User: The target is a post-transcriptional regulator from Thermobacillus, possibly a single domain of it, and the binder is a 67-residue minibinder.

Target sequence: MTEDELNAMIENLCQSKAEEFRMLGYEDVTGRDIWECVSENYHKTGQPPLHRVVNDILSLKVTQFMNYVTLGAYRGMRF

Starting binder: MSKEEKELAIYKLLIKIHQLMVRGGSKKADKIFELFREAERIAEDNPGFSEVIAKLKRKFLEELKNQ

A model of the two together, with the target as the first chain:
């Protein structure tokens, strides 16, 4: 499996997760937003095995995601 | 099937399951459970993906109870 194929798989799953949050009323959520939230710590710890990445995406709760978005907006406003 | 081929097959089943859960919910329950059974069979010797499947299945069962 190539790196491009793995990235496409992750992107597709993140798009499906974003659709879940949009159905809950969070209309501006994109797959990229999901990935940025899920992968926040991966750049420090290294990307985990595929089953953990899949679990992290599928198990993400909308409250966890909104906390991430809120903290990001708050940090941007501090300057 | 190789380990890599099995994991790809499990992944494709999980994304299809998730899409059906989001779009169809309880109206697609028979198909969703069919896909869970197939994913469980392929993941029989894969503890990591078996746990992921079980967790998603519990989420679906809770959604059915709360409709």
């Amino acid at each position: 499996m190539t790196e491009d194929e793995l990235n496409a798989m992750i992107e597709n799953l993140c798009q499906s997760k974003a659709e879940e949050f949009r159905m809950l009323g969070y209309e501006d959520v994109t797959g990229r937003d999901i990935w940025e939230c899920v992968s926040e710590n991966y750049h420090k710890t290294g990307q985990p095995p595929l089953h953990r990445v899949v679990n992290d995406i599928l198990s993400l709760k909308v409250t966890q995601f909104m906390n991430y978005v809120t903290l990001g907006a708050y940090r941007g406003m501090r300057f | 099937m190789s380990k890599e081929e099995k994991e790809l097959a499990i992944y494709k089943l999980l994304i299809k399951i998730h899409q059906l859960m989001v779009r169809g919910g309880s109206k697609k329950a028979d198909k969703i459970f069919e896909l869970f059974r197939e994913a469980e069979r392929i993941a029989e010797d894969n503890p990591g993906f078996s746990e992921v499947i079980a967790k998603l299945k519990r989420k679906f069962l809770e959604e059915l109870k709360n409709q």

Where does the binder sit?

Expert: It lies on a mostly helical site, with a hydrophobic patch around the target's M9, L13, L50 and V54, and a polar stretch at S16, K17, E19 and E20. The binder meets these with helices 1 and 3. All structures and changes in binding here are predictions, not measurements. Each mutant is made from, and compared with, the best design so far, called the template.

User: What does F49L in helix 3 do?

Expert: It is predicted to stabilize the complex. F49 lies against the target's L50, H51 and V54, whereas leucine reaches only H51. The binder's Y11 now meets L50 and H51, and its hydrogen bond moves from the target's backbone at M9 to that at H51. The smaller side chain may make room for this tyrosine, offsetting the contacts that the binder's L8 and K55 lose with the target's M9 and S59. This mutant becomes the template.

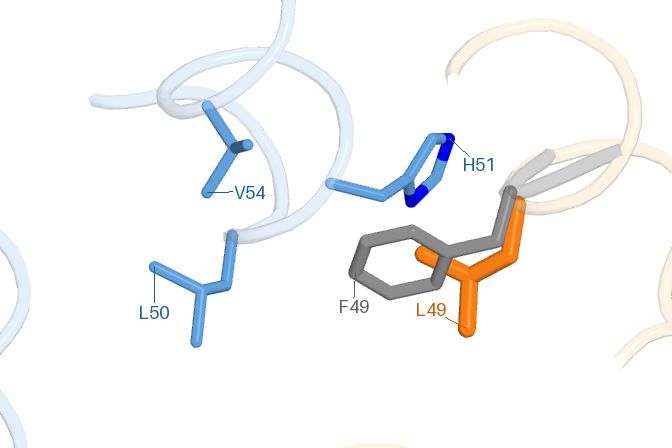
F49L beside the target's L50, H51 and V54, with the old side chain in gray, the new one in orange and target residues in blue. Dashes in these pictures mark polar contacts in a single prediction; the description keeps to bonds found in a majority of the models.

User: What about K12R in helix 1 together with K59R in helix 3?

Expert: Predicted binding is about the same, so the template stays. Neither side chain at position 12 holds a steady target contact. At 59, arginine keeps lysine's positive charge and its salt bridge to the target's E20, and it remains near the like-charged K17.

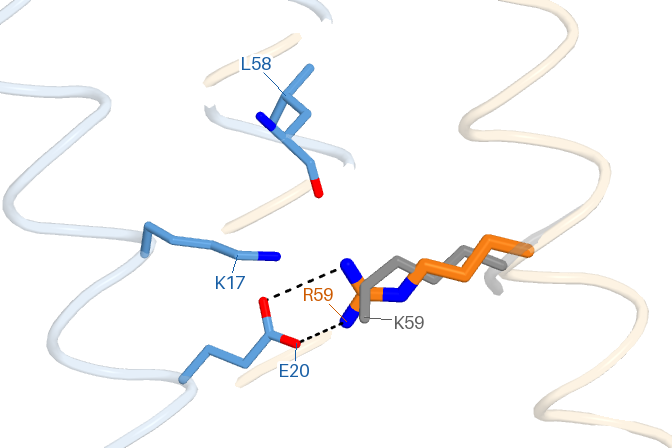
K59R with the target's K17, E20 and L58.

User: And L56F with K59E, both in helix 3?

Expert: This mutant is predicted to bind far more weakly and is dropped. F56 rests on the target's L58, which leucine only grazes, while E59 trades the salt bridge with the target's E20 for one with K61. A negative charge may be unwelcome near E20, or the ring may be too bulky, but the two effects cannot be separated.

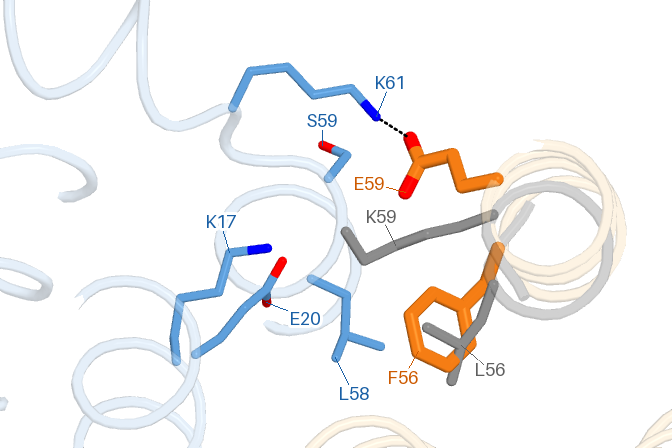
K59E and L56F with the target's K17, E20, L58, S59 and K61.

User: What does K12R do alone?

Expert: It is predicted to leave stability essentially unchanged. One long, positive side chain replaces another, and neither engages the target steadily. The template keeps lysine.

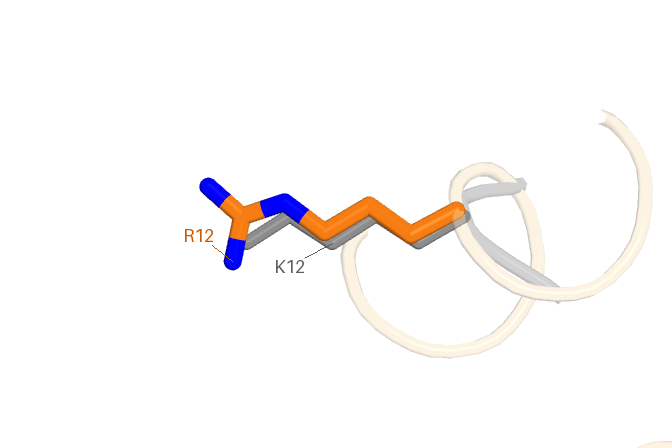
K12R on the binder, with no target residue near enough to draw.

User: And K59R alone?

Expert: No real change in binding is predicted. Arginine pairs with the target's E20 as lysine does. The binder's E63 no longer sits near E20, but separating those negative charges brings no evident benefit. K59 stays.

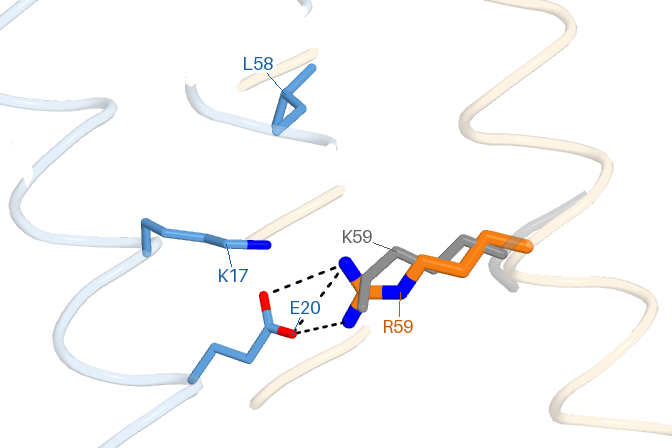
K59R beside the target's K17, E20 and L58.

User: How does H18L in helix 1 fare?

Expert: It is predicted to destabilize the complex severely. H18 hydrogen-bonds to the target's S16 and E20 and nestles against S16, K17 and L58. Leucine's side chain cannot form those bonds, which plausibly explains the loss. The mutant cannot be placed reliably on the target, so its contacts are unknown. Histidine is retained.

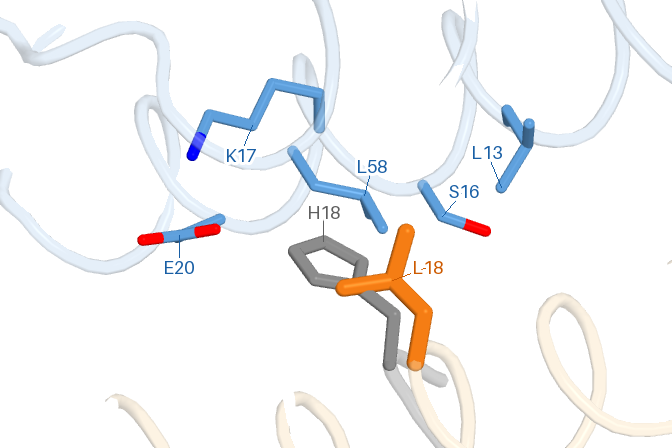
H18L among the target's L13, S16, K17, E20 and L58.

User: What about R23N, farther along that helix?

Expert: The mutant is predicted to bind about as tightly as the template and is not adopted. R23 leans on the target's E19 and forms a salt bridge with it, while the shorter, neutral asparagine hardly reaches it. That bridge appears dispensable.

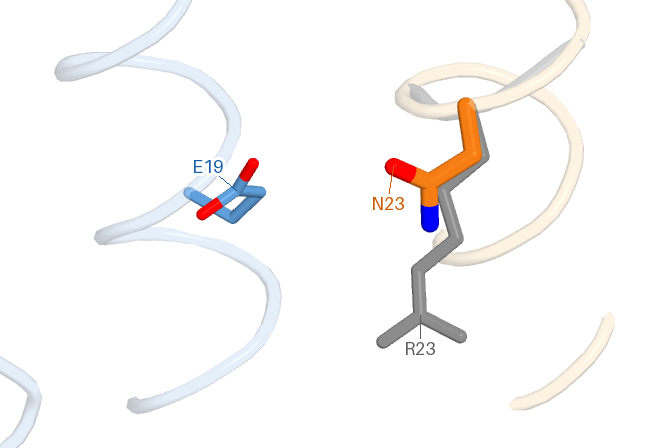
R23N next to the target's E19.

User: What happens with L49I and E63A in helix 3?

Expert: Predicted stability hardly moves. Isoleucine only brushes the target's H51, alanine removes a negative charge near the target's E20, and the binder's L14 gains contact with the target's L58. These effects may be small or may cancel. Neither substitution is kept.

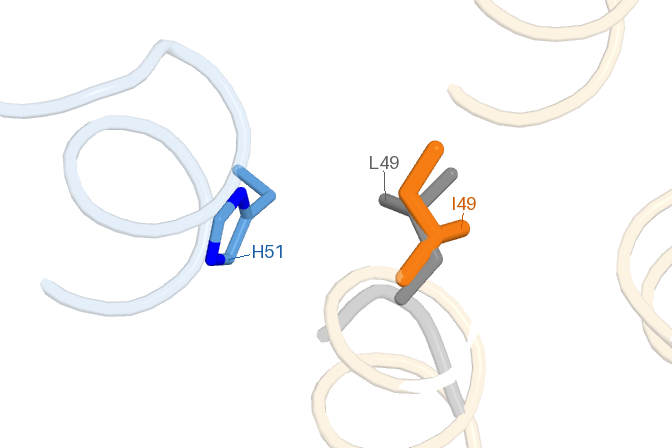
L49I next to the target's H51.

User: And I15A with V22Y in helix 1?

Expert: Together they are predicted to destabilize the complex, so the template stands. I15 covers the target's M9, N12 and L13, but alanine reaches only L13. Tyrosine adds the target's M23 to valine's contacts with E19 and E20. The binder also shifts, and its Y11 leaves the target's M9 and L50 while gaining N55. Thinner hydrophobic packing is a plausible cause, though either substitution could drive the shift.

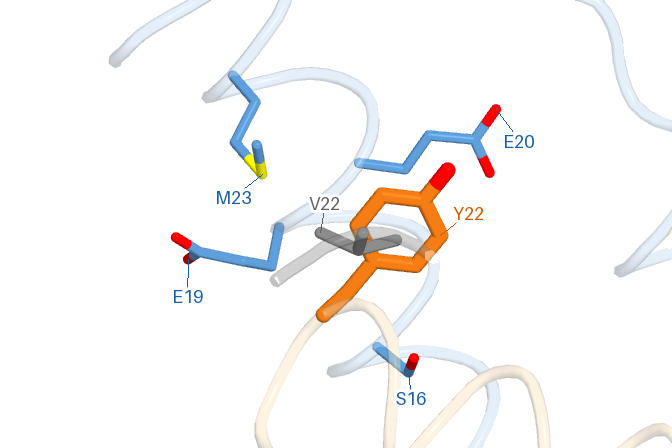
V22Y with the target's S16, E19, E20 and M23.

User: What does R23L do?

Expert: This mutant is predicted to bind more weakly and is set aside. Leucine loses arginine's hold on the target's E19 and finds no other steady partner. Asparagine gives up the same salt bridge without penalty, so the contacts alone do not explain this. A hydrophobic side chain may be less suited to this polar edge.

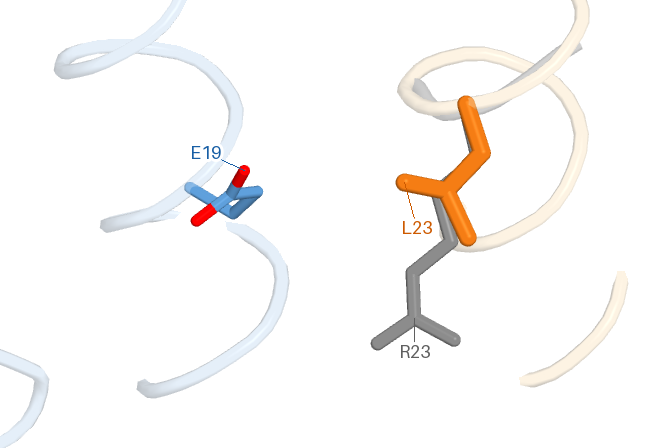
R23L next to the target's E19.

User: What about Y11F with I15K, both in helix 1?

Expert: The pair is predicted to destabilize the complex greatly and is not carried forward. F11 keeps tyrosine's contacts with the target's M9, L50, H51 and V54, minus the hydrogen bond to the H51 backbone. K15 loses the target's M9 and N12 and brings a charge up against the hydrophobic L13. Partly burying that charge could be costly, although this mutant isolates neither substitution.

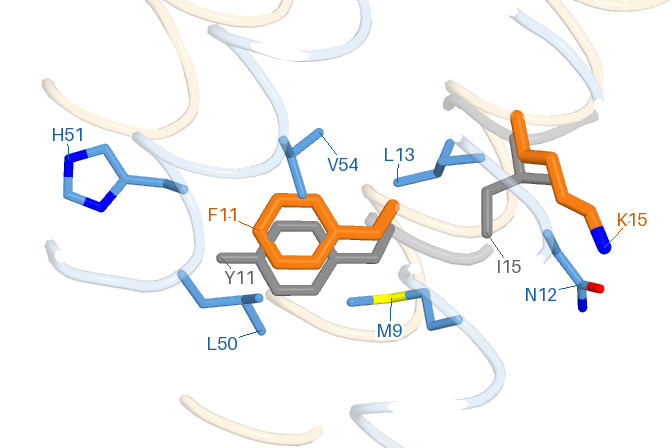
Y11F and I15K with the target's M9, N12, L13, L50, H51 and V54.

User: How about L14V in helix 1?

Expert: Binding is predicted to stay much the same, and L14 remains. Both side chains merely skim the target's V54 and L58. The binder's L49 also loses contact with the target's H51, at no apparent cost.

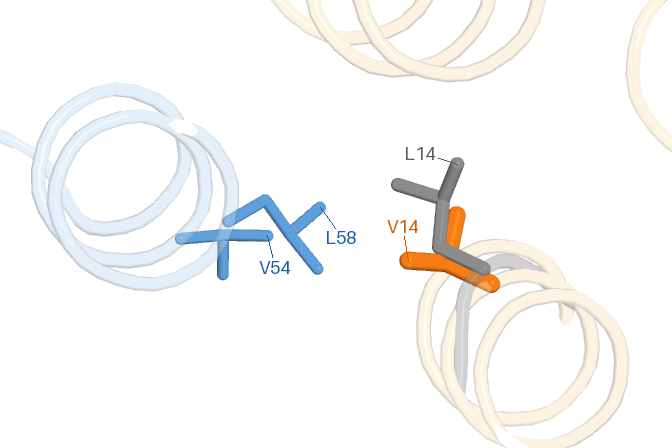
L14V near the target's V54 and L58.

User: And two histidines in helix 3, L49H and K59H?

Expert: That mutant is predicted to bind much more weakly, leaving the template as it is. Unlike leucine, H49 has no steady contact with the target's H51, and H59 scarcely reaches the target's E20, so the salt bridge goes. Histidine is more polar than leucine, and shorter than lysine and usually uncharged. Either difference may matter, though L14V suggests that losing the H51 contact is not enough by itself.

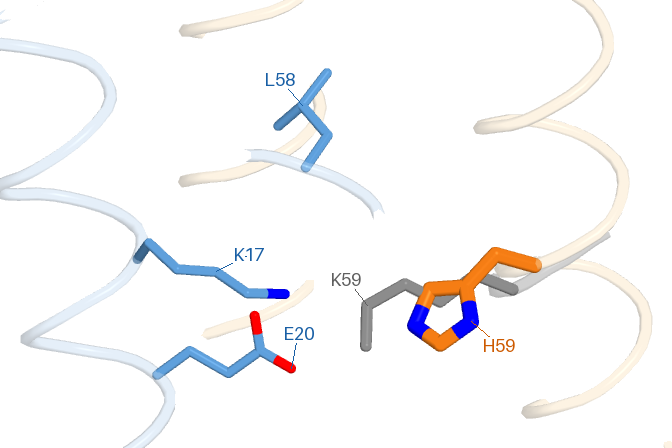
K59H with the target's K17, E20 and L58.

User: What does Y11F do when paired with L49F?

Expert: This combination is predicted to bind more tightly, and it becomes the template. Without the hydroxyl, the ring at 11 leaves the target's H51 and its backbone hydrogen bond, adding L6, I10 and L13 to its contacts with M9, L50 and V54. The restored F49 spans the target's L50, H51 and V54. The binder's L8 and K12 also gain contact with the target's M9, and its L56 with the target's L58.

A fully nonpolar ring probably settles deeper into the hydrophobic patch, leaving H51 to F49. This also casts suspicion on I15K in the earlier pairing with Y11F, although position 49 differs too.

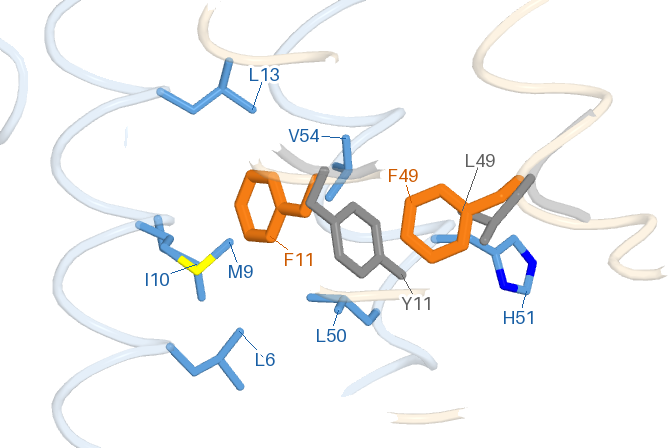
Y11F and L49F with the target's L6, M9, I10, L13, L50, H51 and V54.

User: What about E5F in helix 1?

Expert: It is predicted to neither stabilize nor destabilize the complex appreciably. Glutamate has no steady target contact here, and the aromatic ring finds none either. E5 stays.

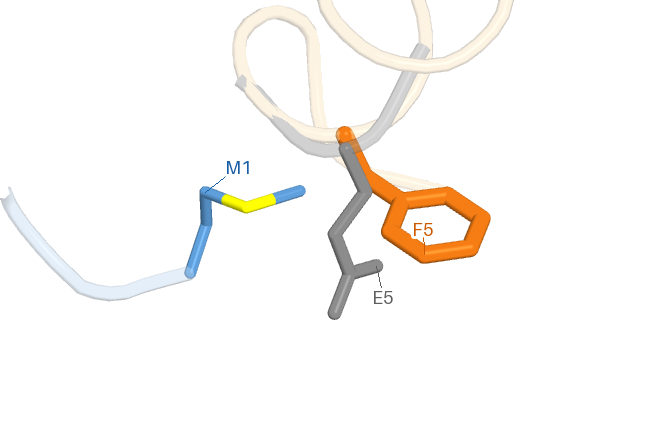
E5F with the target's M1.

User: And E7M in the same helix?

Expert: Predicted binding is again about level with the template, which keeps E7. Methionine lies against the target's L50, where glutamate makes only glancing contact. The hydrophobic match is reasonable, but perhaps too peripheral to matter.

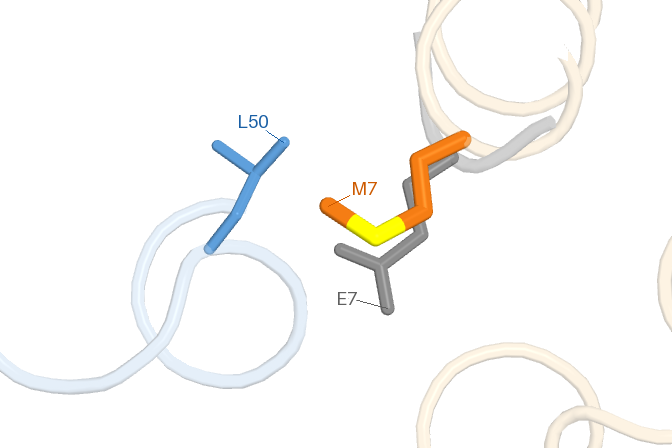
E7M next to the target's L50.

User: How do L8Y and I15Y in helix 1 fare together?

Expert: The complex is predicted to be about as stable as before. Both positions lose the target's M9. Y8 keeps the target's M1 and adds L6 and L50, while Y15 keeps N12 and L13 and adds S16. The binder's Q19 gains a hydrogen bond to S16, but its L56 leaves the target's L58. Gains and losses seem to balance, and neither tyrosine is adopted.

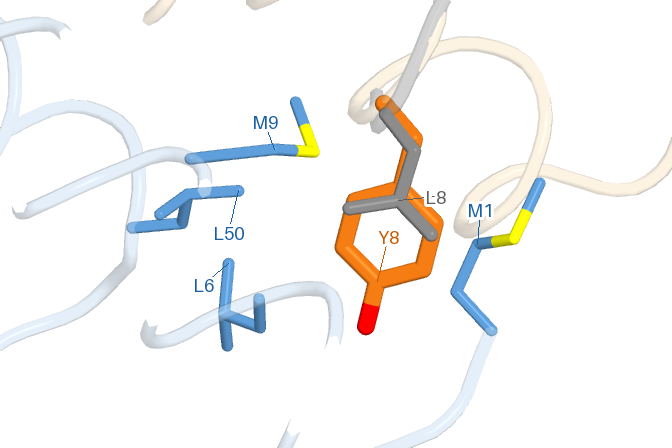
L8Y with the target's M1, L6, M9 and L50.

User: What about E4Q in helix 1 with K59Q in helix 3?

Expert: Little difference in binding is predicted, so the template is unchanged. Position 4 loses a faint contact with the target's M1. Neutral Q59 gives up the salt bridge to the target's E20 but also escapes the repulsion from K17, which may compensate.

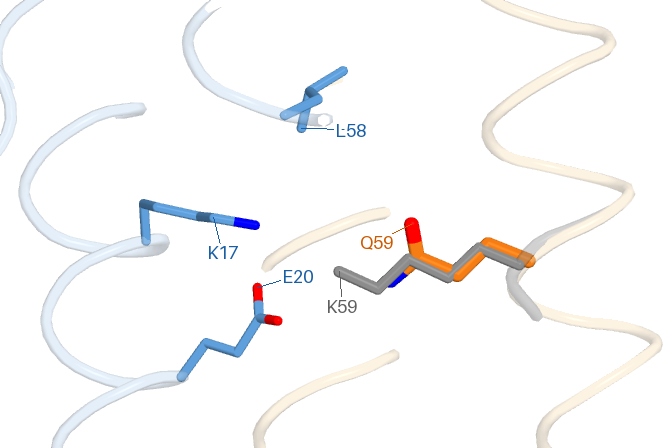
K59Q with the target's K17, E20 and L58.

User: Which design is best overall?

Expert: It is the template carrying F11 and F49. Because L49F reverses F49L, it differs from the starting binder only by Y11F. That comparison isolates the substitution: with F49 present, removing one hydroxyl is predicted to stabilize the complex greatly. The interface is modelled with confidence.

Final binder: MSKEEKELAIFKLLIKIHQLMVRGGSKKADKIFELFREAERIAEDNPGFSEVIAKLKRKFLEELKNQ

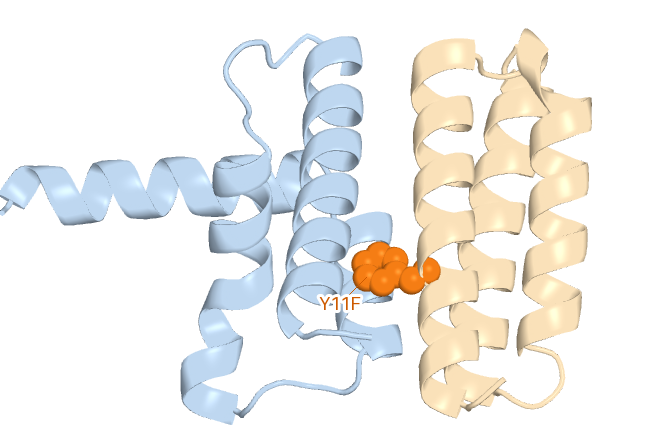
The whole final complex, with the target in pale blue, the binder in pale orange and the side chain changed by Y11F as orange spheres.

User: What does this target want from a binder?

Expert: The predictions favor a hydrophobic center with a polar anchor beside it. Phenylalanine at binder position 11 fills the patch formed by the target's L6, M9, I10, L13, L50 and V54, with F49 alongside on L50, H51 and V54. Histidine at 18 supplies the hydrogen bonds to the target's S16 and E20. Position 15 appears to need a sizable uncharged side chain over the target's L13, with isoleucine retained and tyrosine tolerated together with L8Y. The binder's L8, V22, V52 and L56 add nonpolar contacts around these.

The salt bridges from binder positions 23 and 59 seem optional, since asparagine and glutamine, respectively, are tolerated, and extra hydrophobicity at 5 or 7 brings no predicted gain. The predictions argue against leucine at 23 and especially at 18. They also disfavor alanine or lysine at 15, tyrosine at 22, histidine at 49, phenylalanine at 56, and glutamate or histidine at 59, though less certainly, because each appears only alongside another substitution.